Tuning a minibinder against a Fido domain protein

The target, a Fido domain-containing protein from Candidatus Paceibacterota: MSGLIFLSLEEIIVIHEKMVGVGGGSTGICDITLLHAAIERPKASFAKRALYPTIWLQAAALMQSLVKNHPFIDGNKRTAFFGSMRFLSRNGWLLTATNAAVVTFVLEVETKNLEVTEIAAWLKKNCKLTKNNHPSSPI

The starting 65-residue minibinder: MTEEEKEIFEEGLEILKLILRILGDDKNDEKDEKELKEKREAFEEKFGISSFTAIMFVLEQLGLY

Computed backbone of the complex, before any changes:
């Protein structure tokens, strides 16, 4: 792991609770084993080789797993997207896509059963590396 | 926070709430997607900035970024 900052279980739960609090719905974990699996997937290896060797594949693995594993009662798509964006932000990347493109894309992850590589390609195309790390600045 | 920044936060928060509703696990309402399009376009026309920039500002104020 090249010094990347990965999200903890606690951070993902906080994101989930905030996204449900803002957007409505029921908080709660439906399956803690599936939640843990989704959070650990970006770090997965086989035969000492990383399965997700780029930050894009790692963010995509987190997003796909949270959508598909459905570990929360509600807010799985919300948590998947904003969790992945938090991960990218902590590692210096800022999303540049429009809100409409984001909504369409996140819905498609579920409805079109997008593969990790497809999600990673979308994320790479729609993020830019931040200099000076001022994501709150009016751009 | 300036008066304009307060407006951006408040309208950005409304857009975020609508995005989160659309991304709920229940089947989303087509009316919500239409409303999001209208609010995003009005926001961008009014403030001359991306509504995504507003969402990032809101998330920062909420302690998520």
């Amino acid at each position: 792991m090249s010094g990347l900052i990965f999200l903890s279980l606690e951070e993902i739960i906080v994101i989930h609770e905030k996204m449900v609090g803002v957007g409505g719905g029921s908080t709660g974990i439906c399956d803690i084993t599936l939640l843990h699996a989704a959070i650990e997937r970006p770090k997965a290896s086989f035969a000492k080789r990383a399965l997700y060797p780029t930050i894009w594949l790692q963010a995509a693995a987190l997003m796909q797993s949270l959508v598909k594993n459905h570990p929360f009662i509600d807010g799985n798509k919300r948590t998947a997207f904003f969790g992945s964006m938090r991960f990218l932000s902590r590692n210096g990347w800022l999303l540049t896509a429009t809100n409409a493109a984001v909504v369409t894309f996140v819905l498609e992850v579920e409805t079109k059963n997008l593969e990790v590589t497809e999600i990673a390609a979308w994320l790479k195309k729609n993020c830019k590396l931040t200099k000076n790390n001022h994501p709150s600045s009016p751009i | 926070m300036t008066e304009e920044e307060k407006e951006i936060f408040e309208e950005g928060l409304e857009i975020l709430k609508l995005i989160l509703r659309i991304l709920g696990d229940d089947k989303n309402d087509e009316k919500d997607e239409k409303e999001l399009k209208e609010k995003r376009e009005a926001f961008e026309e009014k403030f001359g900035i991306s509504s995504f920039t507003a969402i990032m500002f809101v998330l920062e104020q909420l302690g998520l970024y």

The binder's first helix lies across a largely nonpolar site that includes target Met19, Val22, Phe82, Val103 and Val106. Its third helix and final residues reach target Lys18, Met85, Leu95 and Asn99. All structures and binding outcomes here are computed predictions, not measurements. Each trial alters the best design so far, the incumbent.

Problem: Does the F52M, F57W variant hold onto the target as well as the starting design?

Solution: Yes, and it is predicted to hold far better. Binder Met52 keeps the contact with target Leu95 and adds Asn99. Where Phe57 has no steady partner, binder Trp57 lies against target Ser137 and Pro138 and hydrogen-bonds to the Ser136 backbone. The binder's first helix also engages this target tail, so a broader interface may explain the gain. Both changes carry forward.

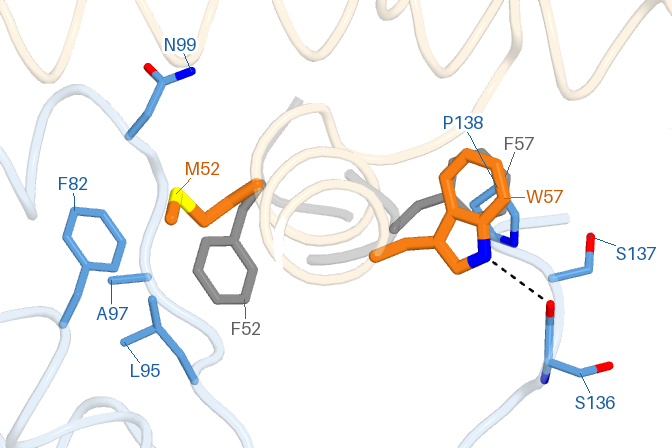
F52M and F57W near target Leu95, Asn99 and Ser136 to Pro138, with old side chains gray, new ones orange and target residues blue. Here and below, any dashes link polar atoms that lie close in one sampled model; a bond that most other predictions lack is treated as absent in the text.

Problem: Is S51Y with L64M affinity-enhancing, affinity-reducing or affinity-neutral?

Solution: Strongly affinity-reducing, as modelled, so the incumbent stays. Binder Ser51 hydrogen-bonds to target Asn99, whereas tyrosine bonds to that residue's backbone and also presses on Thr98. Binder Met64 trades target Ile15 for Met19. Binder Ile19 and Arg40 lose contacts, suggesting that added bulk disturbs the fit.

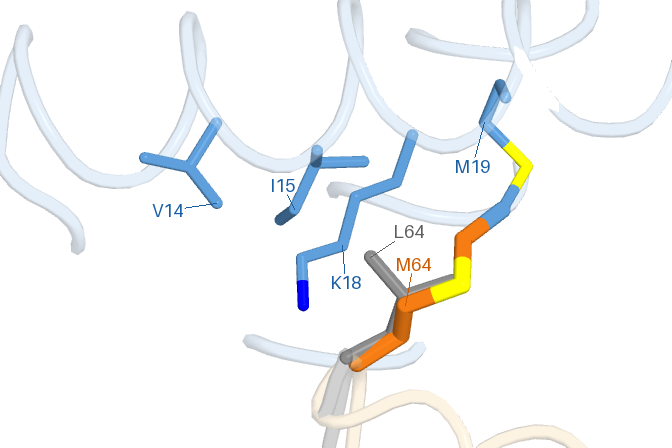
L64M beside target Ile15, Lys18 and Met19.

Problem: How do K17F, L20F and L59F affect binding?

Solution: Very unfavourably: predicted binding suffers badly, and the changes are dropped. In the incumbent, Lys17 touches target Val22, Leu59 touches target Phe82, and Leu20 nestles among target Met19, Val22, Gly23, Arg78 and Phe82. The rings may be too bulky, but the variant cannot be placed reliably enough to tell.

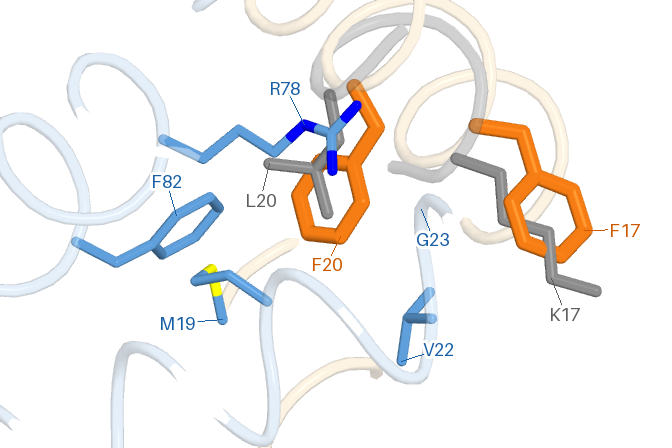
L20F and K17F near target Met19, Val22 and Phe82.

Problem: Do L20F, R40V and L62I reduce the binder's hold?

Solution: Yes, the predicted hold is greatly reduced, and the incumbent stands. Binder Phe20 keeps leucine's neighbours but loses the backbone hydrogen bond to target Arg78. Binder Val40 and Ile62 still reach target Asn99 and Lys18, respectively. Suspicion falls on the rigid ring, though it is not tested alone.

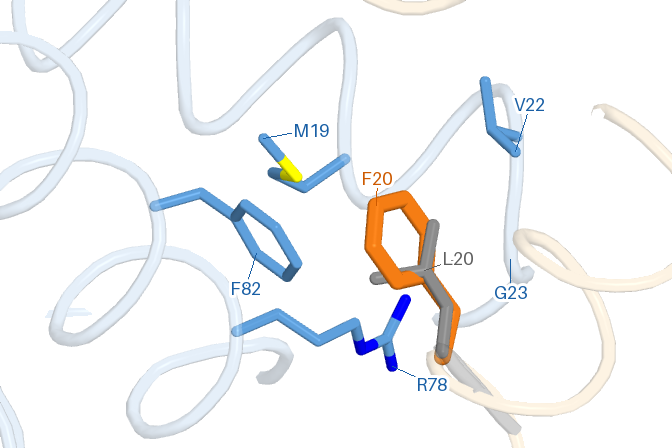
L20F among target Met19, Val22, Gly23, Arg78 and Phe82.

Problem: Would L23Y with S51N be a gain or a loss for binding?

Solution: A large predicted loss, so neither is kept. The incumbent's Leu23 rests on target Val106 and Leu107, and its Ser51 bonds to target Asn99. Burying a hydroxyl in that greasy patch could be costly, but the variant's placement is too uncertain to show a cause.

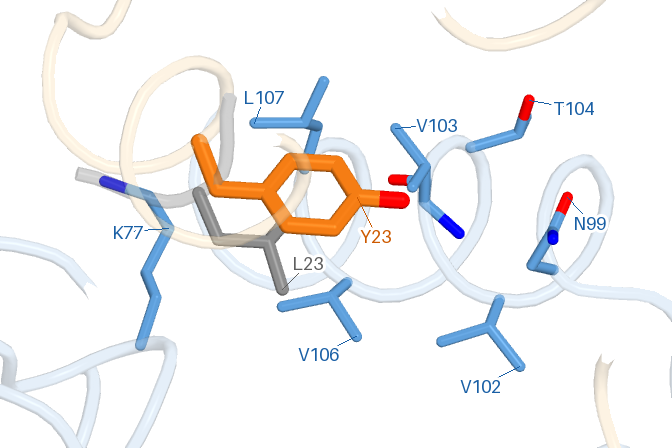
L23Y, overlaid on the incumbent's pose, near target Val103, Val106 and Leu107.

Problem: Does the G24N, W57F, L62G variant hold on as well as before?

Solution: No, it is predicted to hold less well and is set aside. Binder Phe57, lacking tryptophan's larger ring and NH donor, lets go of target Ser136 to Pro138. Binder Gly62 loses the backbone bond to target Lys18, while binder Asn24 keeps the one to target Lys77. Either loss could contribute.

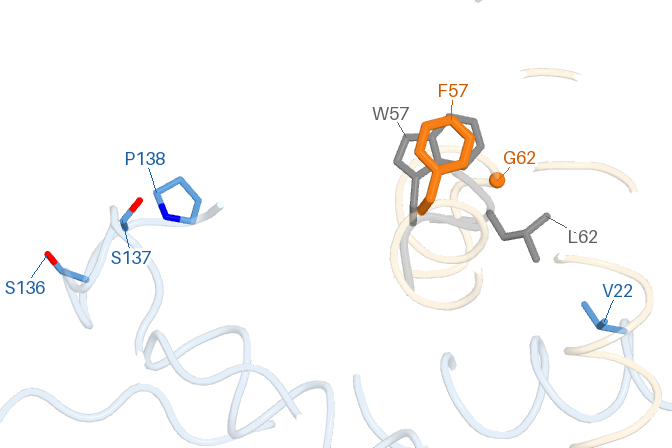
W57F and L62G with target Val22 and Ser136 to Pro138.

Problem: Is M56L with E60S affinity-enhancing, affinity-reducing or affinity-neutral?

Solution: Affinity-enhancing, in the prediction. Binder Met56 only grazes target Phe82 and Met85, whereas leucine settles on Leu95. Binder Ser60 meets target Pro135, which glutamate hardly reaches. The shorter side chains may seat the helix more snugly, although binder Trp57 loses its hydrogen bond. Both changes join the incumbent.

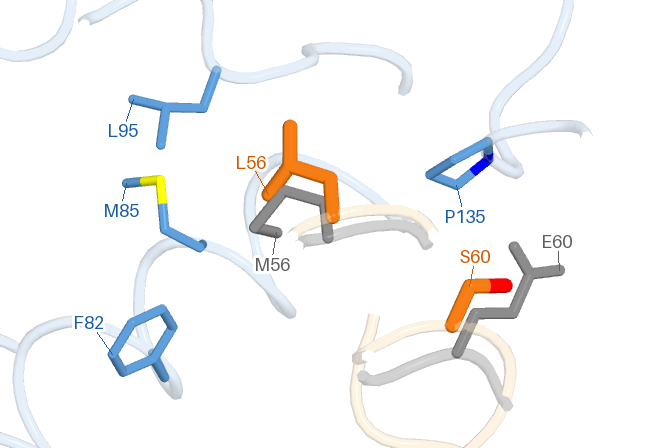
M56L and E60S near target Phe82, Met85, Leu95 and Pro135.

Problem: What is the effect of E5D with I22A on binding?

Solution: Unfavourable: computed binding suffers, and the incumbent remains. Binder Glu5 hydrogen-bonds to target Ser137 and touches Ile139, while aspartate touches only Pro138. The charge is the same, so reach may be what matters. Binder Ala22 contacts target Val103, which isoleucine merely brushes.

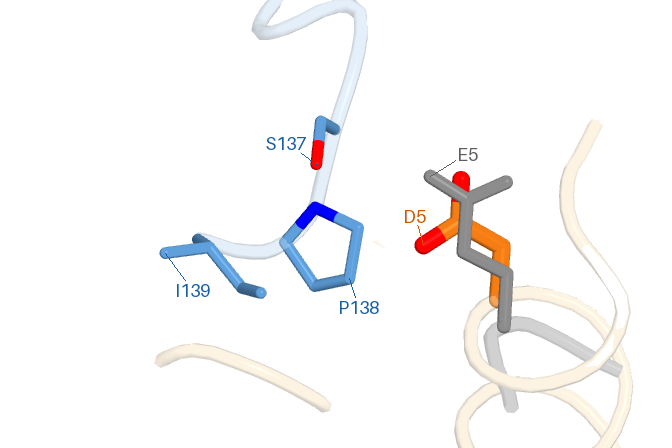
E5D beside target Ser137, Pro138 and Ile139.

Problem: Do I19M, L23F and L64V loosen the binder's hold?

Solution: No, the predicted hold becomes firmer, and all three carry forward. Binder Met19 keeps target Val103 and exchanges Asn99 for Phe82 and Val102. Binder Phe23 keeps target Val106, leaves Leu107, and adds Arg78, Val103 and a backbone bond to Lys77. Binder Val64 gives up target Ile15. Fuller packing of the nonpolar patch is a plausible reason.

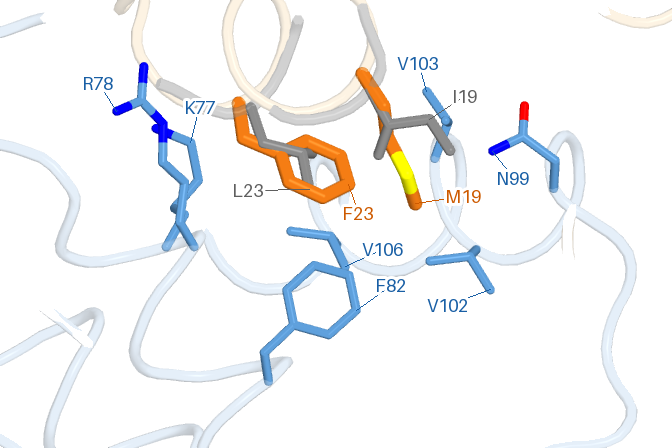
L23F and I19M near target Arg78, Phe82, Val102, Val103 and Val106.

Problem: Would F23L with L62M be a gain or a loss?

Solution: Neither: predicted binding is about the same, so the incumbent stays. Binder Leu23 leaves target Lys77 and Arg78 but covers Val103, Val106 and Leu107. Binder Met62 swaps a backbone bond to target Lys18 for packing against Lys18 and Val22. Either the ring is dispensable or the changes offset each other.

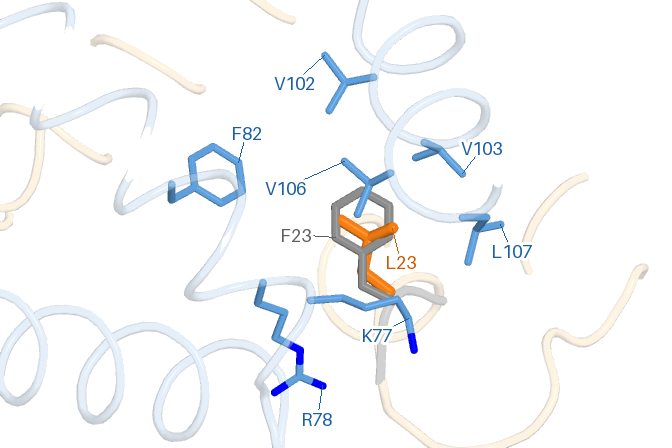
F23L near target Lys77, Arg78, Val103, Val106 and Leu107.

Problem: Does the E4K, L18V variant hold on as well as the incumbent?

Solution: Yes, about as well in the prediction, though it is not adopted. Binder residue 4 touches target Ile139 with either charge, as one might expect of an uncharged partner. Binder residue 18 has no lasting target contact before or after.

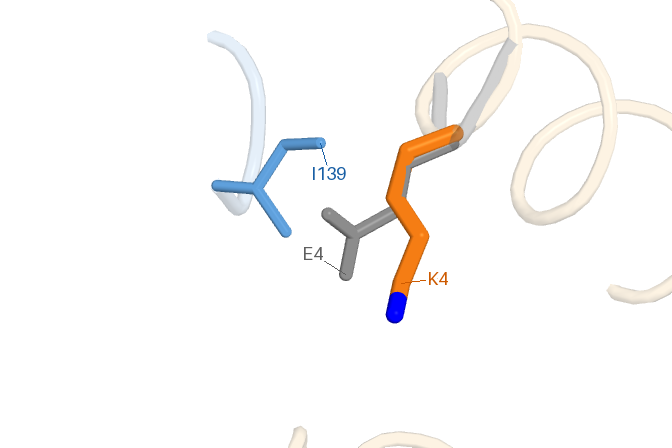
E4K beside target Ile139.

Problem: Is I49V with S51A affinity-enhancing, affinity-reducing or affinity-neutral?

Solution: Affinity-reducing, as computed, and both are dropped. Binder Val49 touches target Pro138 just as isoleucine does, while binder Ala51 loses serine's faint contact with target Asn99. These small differences do not clearly explain the result.

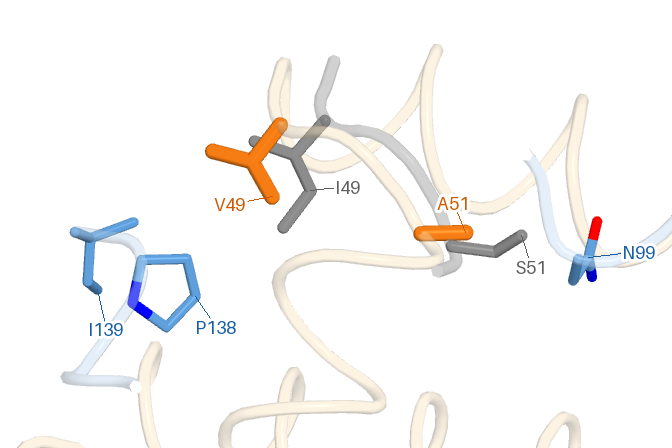
I49V and S51A with target Asn99, Pro138 and Ile139.

Problem: How do D29R and Y65L affect binding?

Solution: Neutrally: modelled binding hardly moves, and the incumbent stands. Binder Arg29 reaches target Leu107, where aspartate has no steady contact. Binder Leu65 keeps target Met85 and adds Arg86, but loses Ser89, Leu94, Pro135 and the hydrogen bond to the Leu95 backbone. Gains and losses may balance.

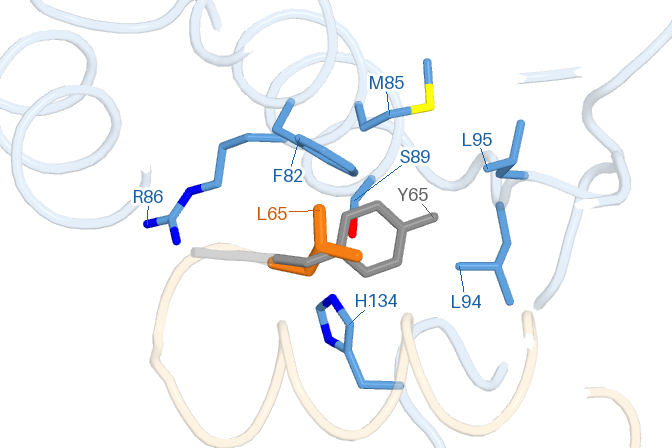
Y65L near target Met85, Arg86, Ser89 and Leu95.

Problem: Do E3K, E4K and Y65L reduce the binder's hold?

Solution: No, the predicted hold is essentially unaffected, and nothing carries forward. Binder residue 3 stays off the interface, and binder Lys4 still meets target Ile139. Binder Leu65 retains target Met85 and Pro135 but again lacks tyrosine's hydrogen bond, which suggests that bond is expendable.

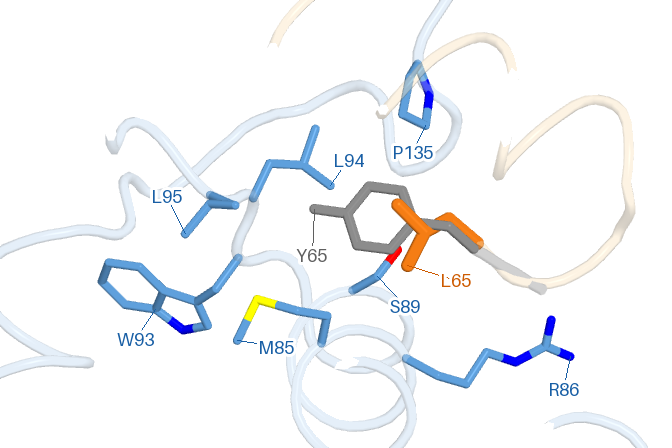
Y65L near target Met85, Leu94, Leu95 and Pro135.

Problem: Would L20Y, S51N and L62N together be a gain or a loss?

Solution: A large predicted loss, leaving the incumbent in place. The incumbent's Leu20 fills the pocket by target Arg78 and Phe82, its Ser51 skims target Asn99, and its Leu62 backbone bonds to target Lys18. No dependable arrangement emerges for the variant. An aromatic at binder position 20 is again suspect, but S51N has also accompanied a large loss before.

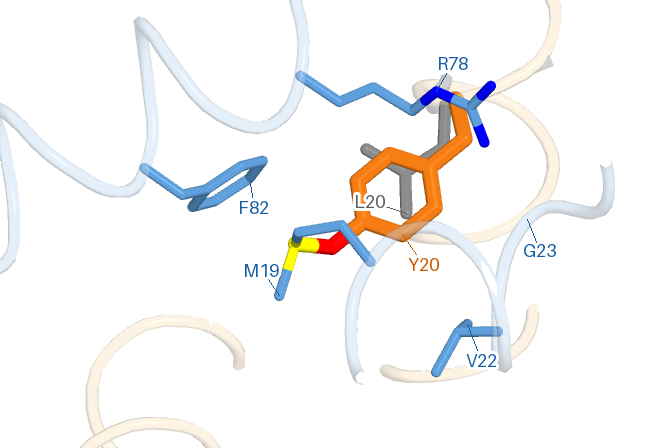
L20Y among target Met19, Val22, Arg78 and Phe82.

Problem: Does the R40L, L56F variant hold on as well as before?

Solution: Yes, it is predicted to hold about equally well, so the incumbent remains. Binder Leu40 still touches target Asn99 but loses arginine's hydrogen bond there and its contact with Ala100. Binder Phe56 keeps target Leu95 and trades Pro135 for Phe82 and Met85. The added nonpolar packing may compensate.

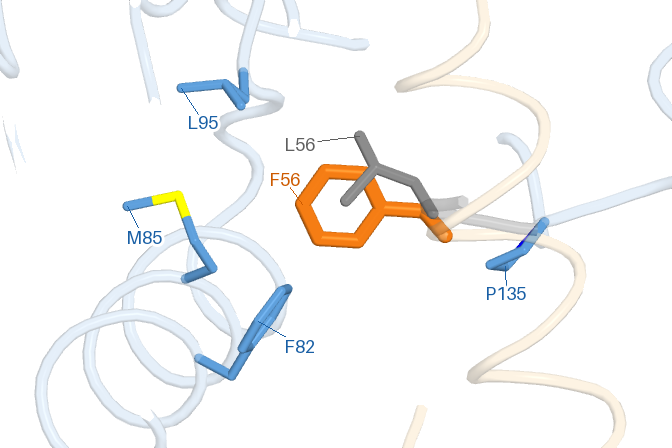
L56F near target Phe82, Met85, Leu95 and Pro135.

The best design overall carries I19M, L23F, F52M, M56L, F57W, E60S and L64V. It is predicted to bind far better than the start, with a confidently modelled interface.

Its sequence: MTEEEKEIFEEGLEILKLMLRIFGDDKNDEKDEKELKEKREAFEEKFGISSMTAILWVLSQLGVY

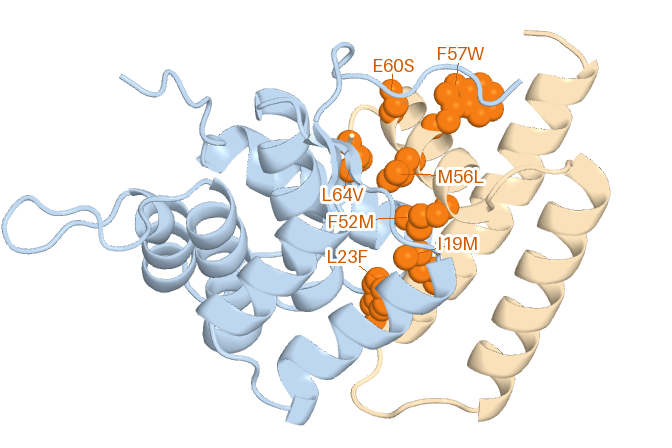
The final complex, with the target pale blue, the binder pale orange and side chains that differ from the start as orange spheres.

What does this target want? Because changes come in groups, each position's role is an inference. The predictions favour a nonpolar face on the binder's first helix: leucine at 20 between target Val22 and Phe82, methionine at 19 against target Val102 and Val103, and phenylalanine or leucine at 23 over target Val106.

They also favour gripping the target's Pro135 to Ile139 tail with binder Trp57, Glu5, Ile49 and Ser60. Nonpolar side chains at binder positions 52 and 56 cover target Leu95, and binder Val64 sits against target Lys18 and Met19. Binder positions 3, 4, 18, 29 and 65 appear more forgiving.

The predictions argue against aromatics at binder position 20, against replacing binder Ser51, and against shrinking binder Trp57 or Glu5. Tyrosine at binder position 23 also warrants caution.